A minibinder against a Hymenobacter RelE/ParE family toxin

A methionine sits on a target helix, among leucines and threonines and near loops bearing serines and positively charged side chains. This is the binding site on a Hymenobacter RelE/ParE family toxin, part of a type II toxin-antitoxin system. All structures and binding outcomes here are computed predictions, not measurements.

Target sequence: MPRFALSELDGLDRLPNVRFPIYKLETNGTCEYDQWRETIKAEGTYAAELKTLDTLILMHAQMQRLSPSKYKELSGGGDIKEFEFRSRNLRIYGFKLPGGPGQQGKVIFIGGHNDKTQQKHDIARMRRTKKEYYDSQSK

Starting minibinder, 68 residues: QTVEEYKEILDFLLKYLLQTADDDEDDDYITLILRAEDSGDVAKMRRAIQIVIEFLFKRRRRRRRDDQ

Predicted structure:
Amino acid sequence: MPRFALSELDGLDRLPNVRFPIYKLETNGTCEYDQWRETIKAEGTYAAELKTLDTLILMHAQMQRLSPSKYKELSGGGDIKEFEFRSRNLRIYGFKLPGGPGQQGKVIFIGGHNDKTQQKHDIARMRRTKKEYYDSQSK
Amino acid sequence: QTVEEYKEILDFLLKYLLQTADDDEDDDYITLILRAEDSGDVAKMRRAIQIVIEFLFKRRRRRRRDDQ
Repeated sequence: MPRFALSELDGLDRLPNVRFPIYKLETNGTCEYDQWRETIKAEGTYAAELKTLDTLILMHAQMQRLSPSKYKELSGGGDIKEFEFRSRNLRIYGFKLPGGPGQQGKVIFIGGHNDKTQQKHDIARMRRTKKEYYDSQSK
Repeated sequence: QTVEEYKEILDFLLKYLLQTADDDEDDDYITLILRAEDSGDVAKMRRAIQIVIEFLFKRRRRRRRDDQ
């Protein structure tokens, strides 16, 4: 069974008006989201879009409204909903942390390109990981 | 006008676009803003502000027409 941990999204905790936490998922000590970001930076083609995505994540954590073209909740995920942040060519996928009254959070799993076939694979991977994560939390 | 003042204007326009974007055309202007900020070049930043503002006026006219 994978070992999961949640780490803080870089710098989010130091900013004013953040209303709920957004974490990154670590699997066996490795953050796939961070590795993906480094891949995008190294490739270069869409590196500027990482700033778009970072801005969307911050605005969302501050509970500012985003265009539906930039943030969507995914359908078909069952009781624990999943989400995506969207730039022209990139996607970031994750799932919700259900909380008690007045508290909730979100977990970022990984990013990918907006290619239709890649999106299906990324969403399927995210859904499997979500299930494994919550199975690991149920003792 | 300083680099920082132009960045503040571009940041405002960026956030506005992220809240109101509908399609790929909006994304082109988001990219323009980000490239201008990254350049650190006052002339490029000023030009980007001008171009984005002109786009937003045209988009507003188009959206008003489509709502009729």

On the binder's first helix, K15, L18 and Q19 rest against that methionine, target M59, and L18 also meets target T55, L56 and K70. The backbones of binder L18, Q19 and loop residue A21 hydrogen-bond to target S67. On the second helix, D27, D28 and E37 form salt bridges with target K70, R88 and K51, respectively. Each candidate makes its replacements in the binder, working from the best design so far.

In the K15D, A21G, D27S, L34A variant, the predicted interaction with the target is greatly weakened. No reliable pose emerges. Binder D27 loses the charge that pairs with target K70, and L34 the bulk that meets target K51 and T52, but no single replacement can be blamed.

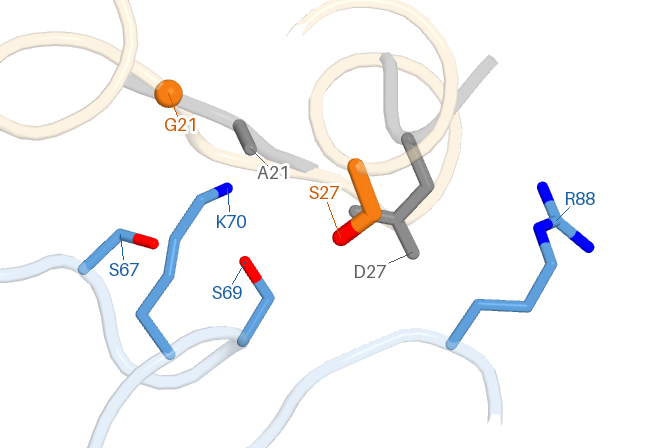
A21G and D27S near target S67, S69, K70 and R88, with old side chains gray, new ones orange and target residues blue. In every panel, a dashed line is a polar contact in that particular model; the discussion ignores those that don't recur across predictions.

Combining Q19T, A21G, D24P and L34Y appears to impair modelled binding severely. Binder Y34 adds hydrogen bonds to target K51 and T55, P24 makes a backbone hydrogen bond to target R88, and G21 keeps the loop's bonds. However, the short, branched T19 only grazes target M59 and S67, a loss that may outweigh those gains.

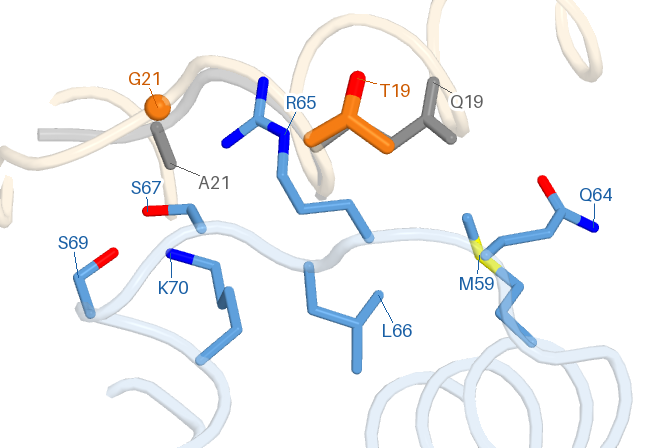
Q19T and A21G beside target M59, R65, S67 and S69.

E37K is predicted to leave binding about unchanged. Reversing the charge breaks the salt bridge to target K51, but binder D38 takes it up, which plausibly compensates. The starting design stays.

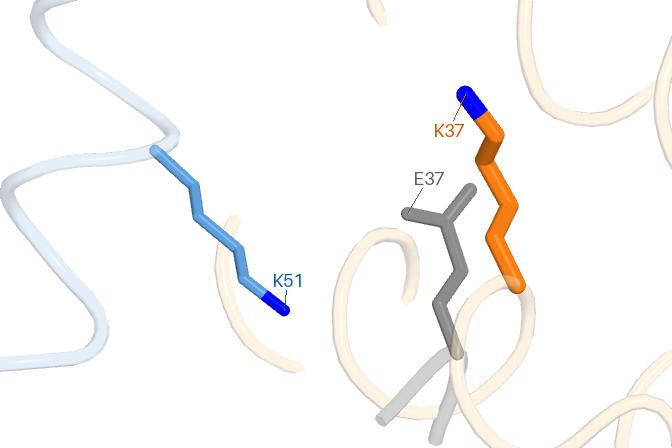
E37K beside target K51.

For K7A, Q19M, D41N and V42A together, the predicted call is enhanced binding. Only position 19 holds steady contact with the target. Methionine gives up glutamine's hydrogen bond to the backbone of target R65 but keeps the contacts with target M59 and S67. Meanwhile, binder D11 pairs with target K51, K15 reaches target T55, and the D27 backbone bonds to target R88. A nonpolar neighbour may suit target M59, although Q19M is not tested alone. All four replacements are carried forward.

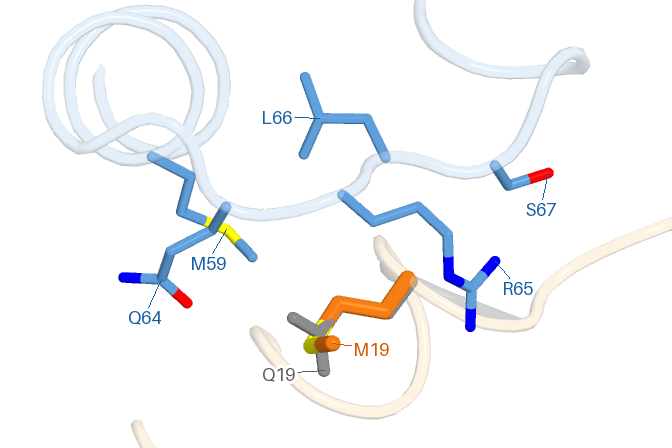
Q19M beside target M59, R65 and S67.

The K15L variant's modelled grip is far looser than before. Leucine still touches target M59 but misses T55. Binder D11, L18 and M19 also lose their contacts with target K51, K70 and M59, respectively. Lysine's long, unbranched chain may span this surface in a way leucine cannot.

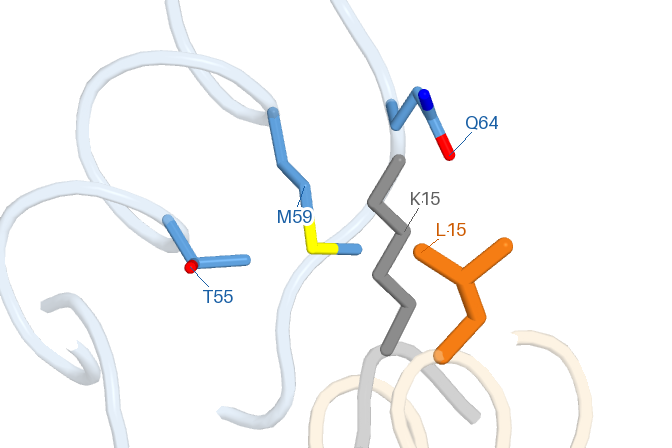
K15L beside target T55, M59 and Q64.

Under D22H, the interface is expected to become neither appreciably stronger nor weaker. Either loop residue merely brushes target S69, so there is probably little to gain or lose. The replacement is not kept.

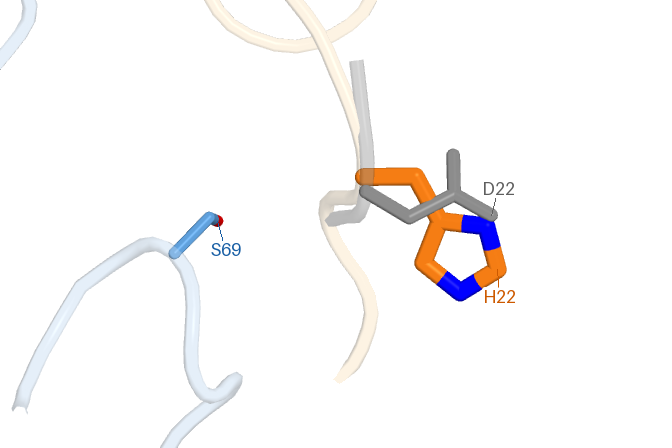
D22H beside target S69.

In the A21M variant, the computed interaction is much weakened. Methionine lies against target K70, but the backbone hydrogen bond to target S69 disappears while that to S67 survives. The larger side chain may push the binder's loop out of position.

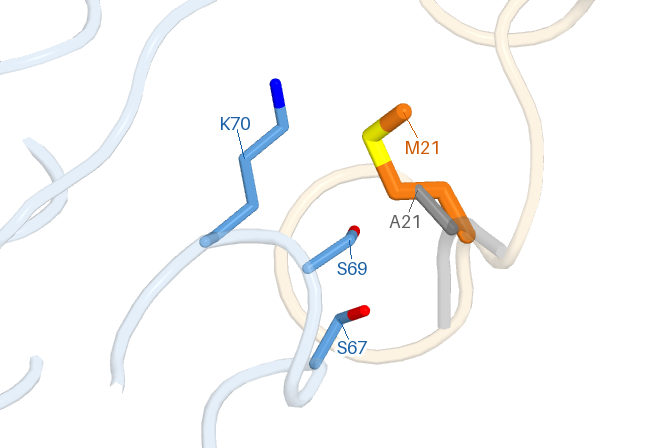
A21M beside target S67, S69 and K70.

Together, L14Q, K15I, L18M and D27W appear to impair predicted binding badly, and the binder has no dependable placement. The candidate alters the first-helix residues that cover target T55 and removes the acidic partner of target K70. Either could matter.

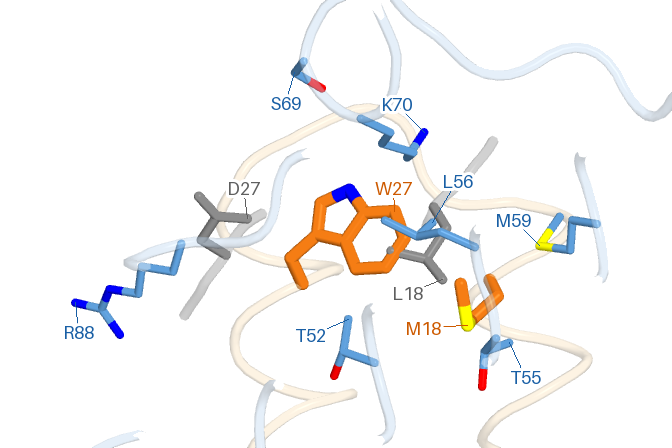
L18M and D27W near target T55, L56, M59, K70 and R88.

The candidate with L14S, K15D, L18I and E37R is predicted to bind far more weakly. Its pose is uncertain, so new contacts cannot be read. Shorter polar residues at 14 and 15, and branching nearer the backbone at 18, may spoil the fit against target T55 and M59.

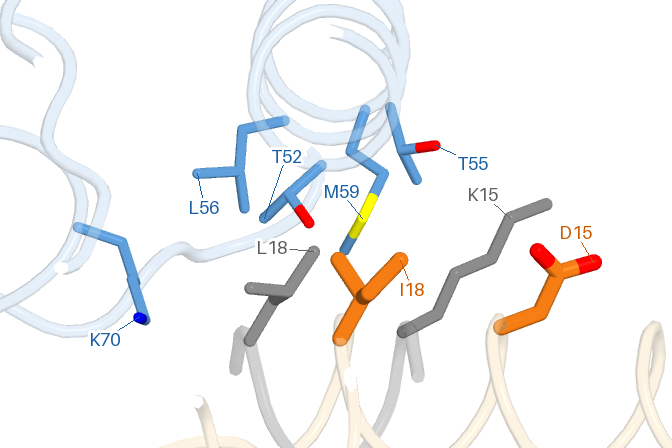
L18I and K15D near target T55, L56, M59 and K70.

For M19E, the prediction is sharply reduced binding. Glutamate keeps the backbone bond to target S67 but leaves target M59 for R65, and binder D11 and K15 let go of target K51 and T55. A negative charge seems a poor substitute for packing against the methionine, even with an arginine nearby.

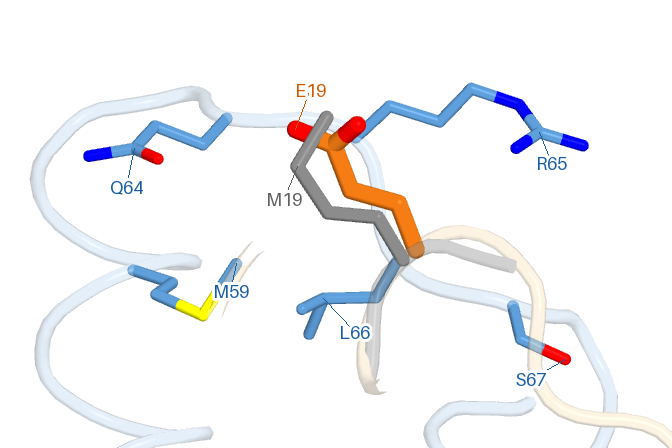
M19E beside target M59, R65 and S67.

The I30V variant's predicted hold is much looser. On the second helix, isoleucine only skims target T52 and K70, whereas the smaller valine settles against T52. That local contact does not explain the result. Binder D11 and K15 again lose target K51 and T55, suggesting a wider shift in how the binder sits.

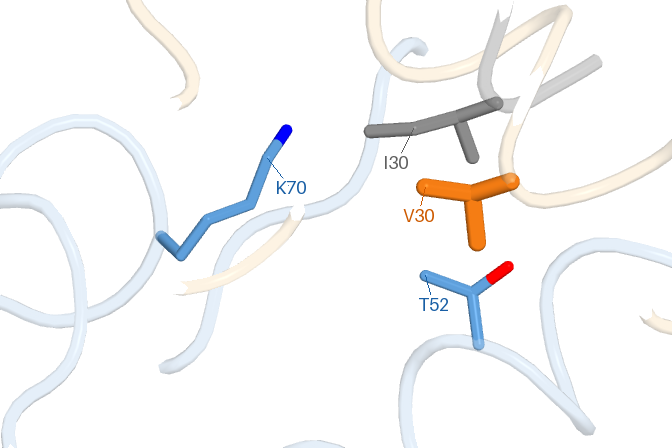
I30V beside target T52 and K70.

Under D11Q, M19L, D27Q and D38E, the interface is expected to become far weaker, with no trustworthy pose. Neutral glutamines cannot reproduce the salt bridges to target K51 and K70. With those changes present, leucine's own fit against target M59 remains unknown.

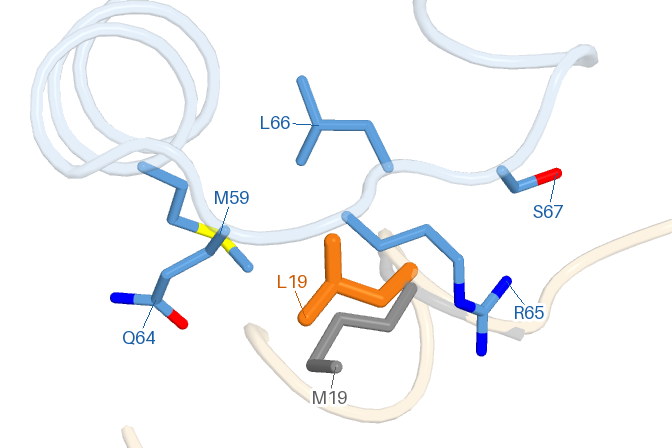
M19L laid onto the earlier design's pose, near target M59, R65 and S67.

In the L18K variant, the modelled interaction is drastically weakened, and no convincing arrangement is found. Leucine nestles among target T55, L56, M59 and K70. Lysine would probably bury a charge in this largely nonpolar pocket, beside another positive charge.

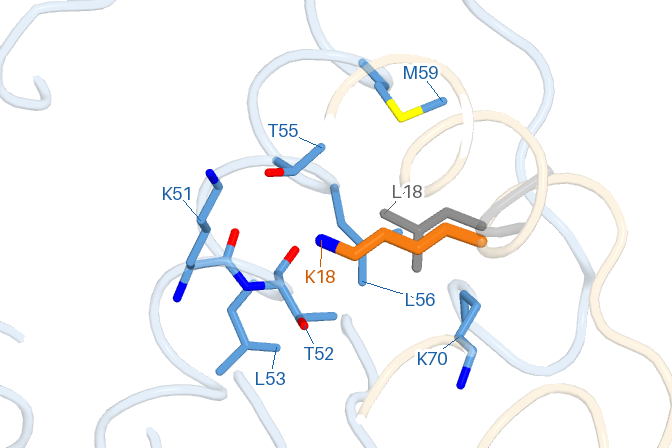
L18K laid onto the earlier design's pose, among target T55, L56, M59 and K70.

The set M19Q, A21E, D27Q and I30W appears to impair computed binding heavily, leaving the pose unresolved. Glutamine at 19 is compatible with the starting interface, so likelier causes are added bulk at binder positions 21 and 30 or the missing charge opposite target K70.

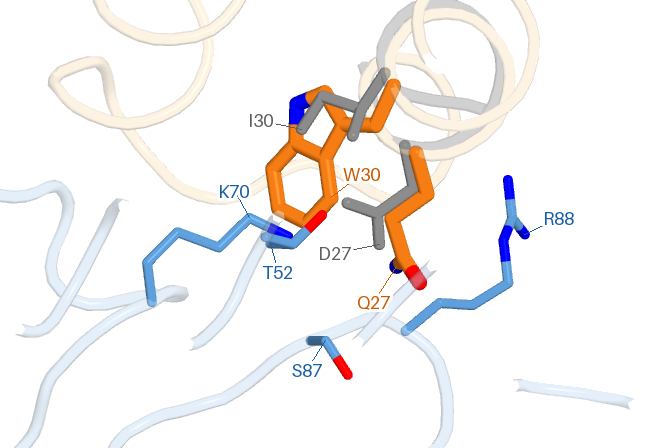
D27Q and I30W laid onto the earlier design's pose, near target T52, K70 and R88.

K15M, L18M, D24E and E37Q are together predicted to weaken binding greatly. Binder E24 gains a salt bridge to target R88, and M18 stays in the pocket, gaining target T52 but losing K70. Binder M15 misses target T55, while D38 replaces D11 and E37 at target K51. A new salt bridge evidently does not guarantee a better candidate.

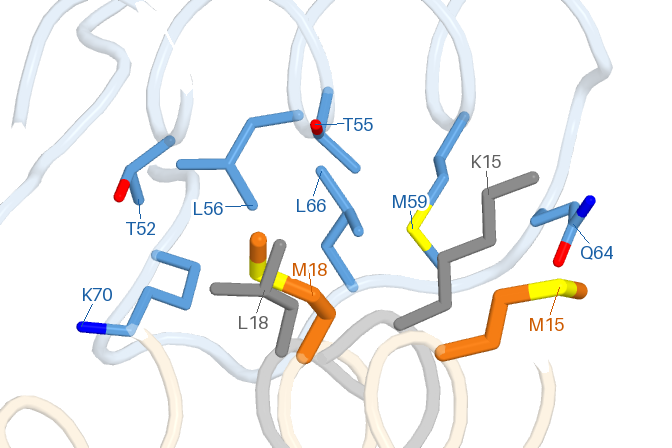
L18M and K15M near target T52, T55, L56, M59 and K70.

For T31D, I33T, L34I and F55Y, the predicted call is much reduced binding, without a settled pose. Before the change, binder L34 lies against target A48 and K51, and T31 grazes target R88. Binder I33 and F55 have no lasting target contact, so making them more polar might instead disturb the binder's fold.

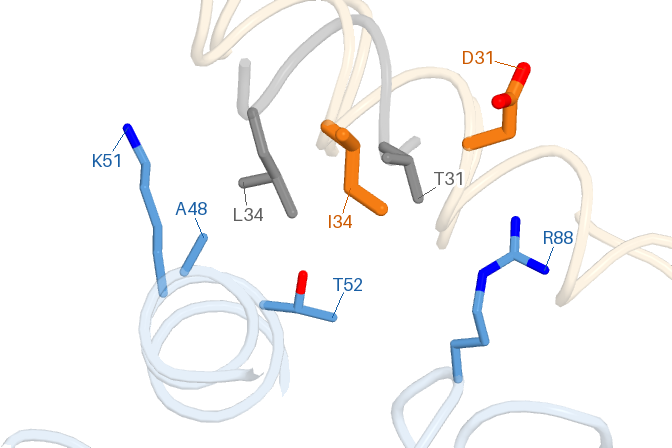
L34I and T31D laid onto the earlier design's pose, near target A48, K51, T52 and R88.

The L14H variant's predicted grip is tighter than before. Leucine leans on target T55, whereas histidine both rests against target T52 and hydrogen-bonds to it. Binder L18 now reaches T52 as well. A ring with polar nitrogens plausibly suits threonine, which offers both a methyl and a hydroxyl group. This replacement is carried forward.

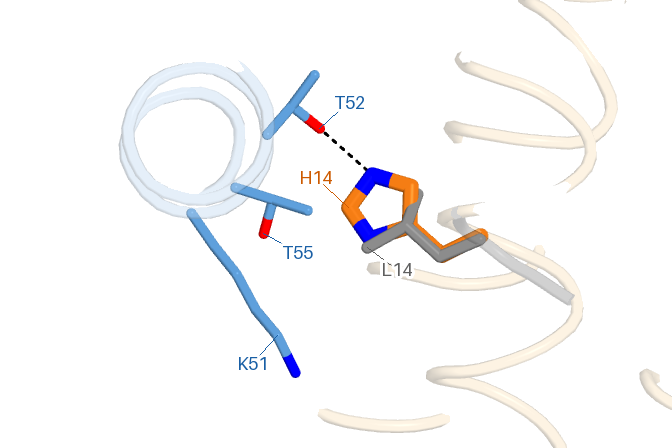
L14H beside target K51, T52 and T55.

Under L18N, the interface is expected to become much weaker. Asparagine retains target L56 and the backbone bond to target S67, but loses target T52, T55, M59 and K70. It seems too small and polar to fill the pocket, so leucine stays.

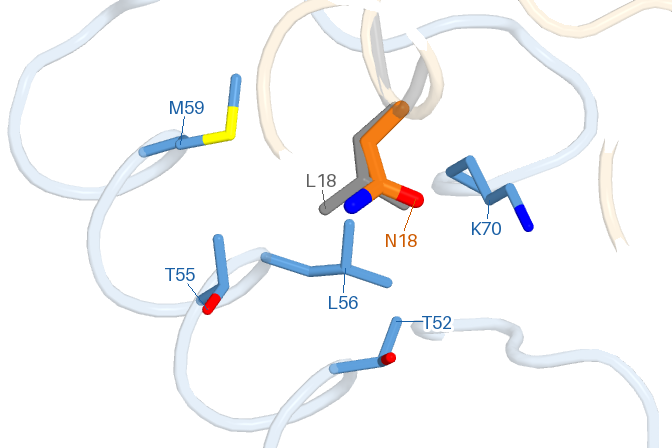
L18N among target T52, T55, L56, M59 and K70.

The best design overall carries K7A, L14H, Q19M, D41N and V42A. Its interface is modelled with confidence, and its predicted binding is far better than that of the starting design.

Final sequence: QTVEEYAEILDFLHKYLLMTADDDEDDDYITLILRAEDSGNAAKMRRAIQIVIEFLFKRRRRRRRDDQ

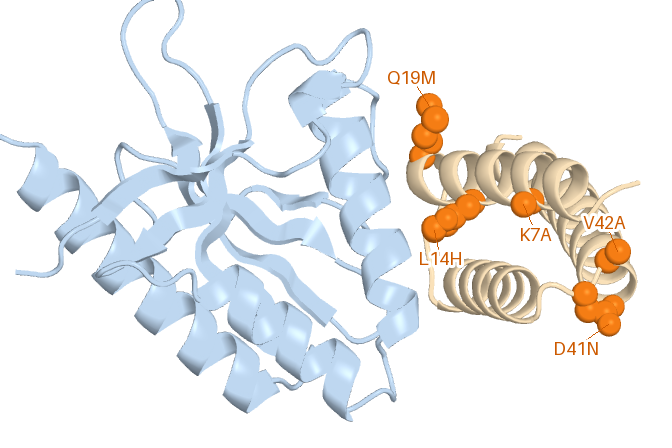
The final complex, with the target pale blue, the binder pale orange and side chains that differ from the start as orange spheres.

The predictions favor a binder whose first helix fits closely along target T52, T55, L56 and M59. Leucine at 18 fills the central pocket, histidine at 14 combines packing with a hydrogen bond, and lysine at 15 spans target T55 and M59. Methionine at 19 also covers M59, though its benefit is seen only alongside other replacements. Small alanine at 21 appears to preserve the backbone bonds to target S67 and S69.

Around that centre, the favored design meets positive charges with acids: binder D11 and E37 at target K51, D27 at target K70, and D28 at target R88. Binder T31 also hydrogen-bonds to R88, and L34 covers target A48 and K51. Positions 22 and 37 tolerate the single replacements tried. The predictions argue against lysine or asparagine at 18, glutamate at 19 and a bulky methionine at 21. They also warn against leucine at 15 and valine at 30, so neither a more hydrophobic residue nor a conservative replacement is automatically safe.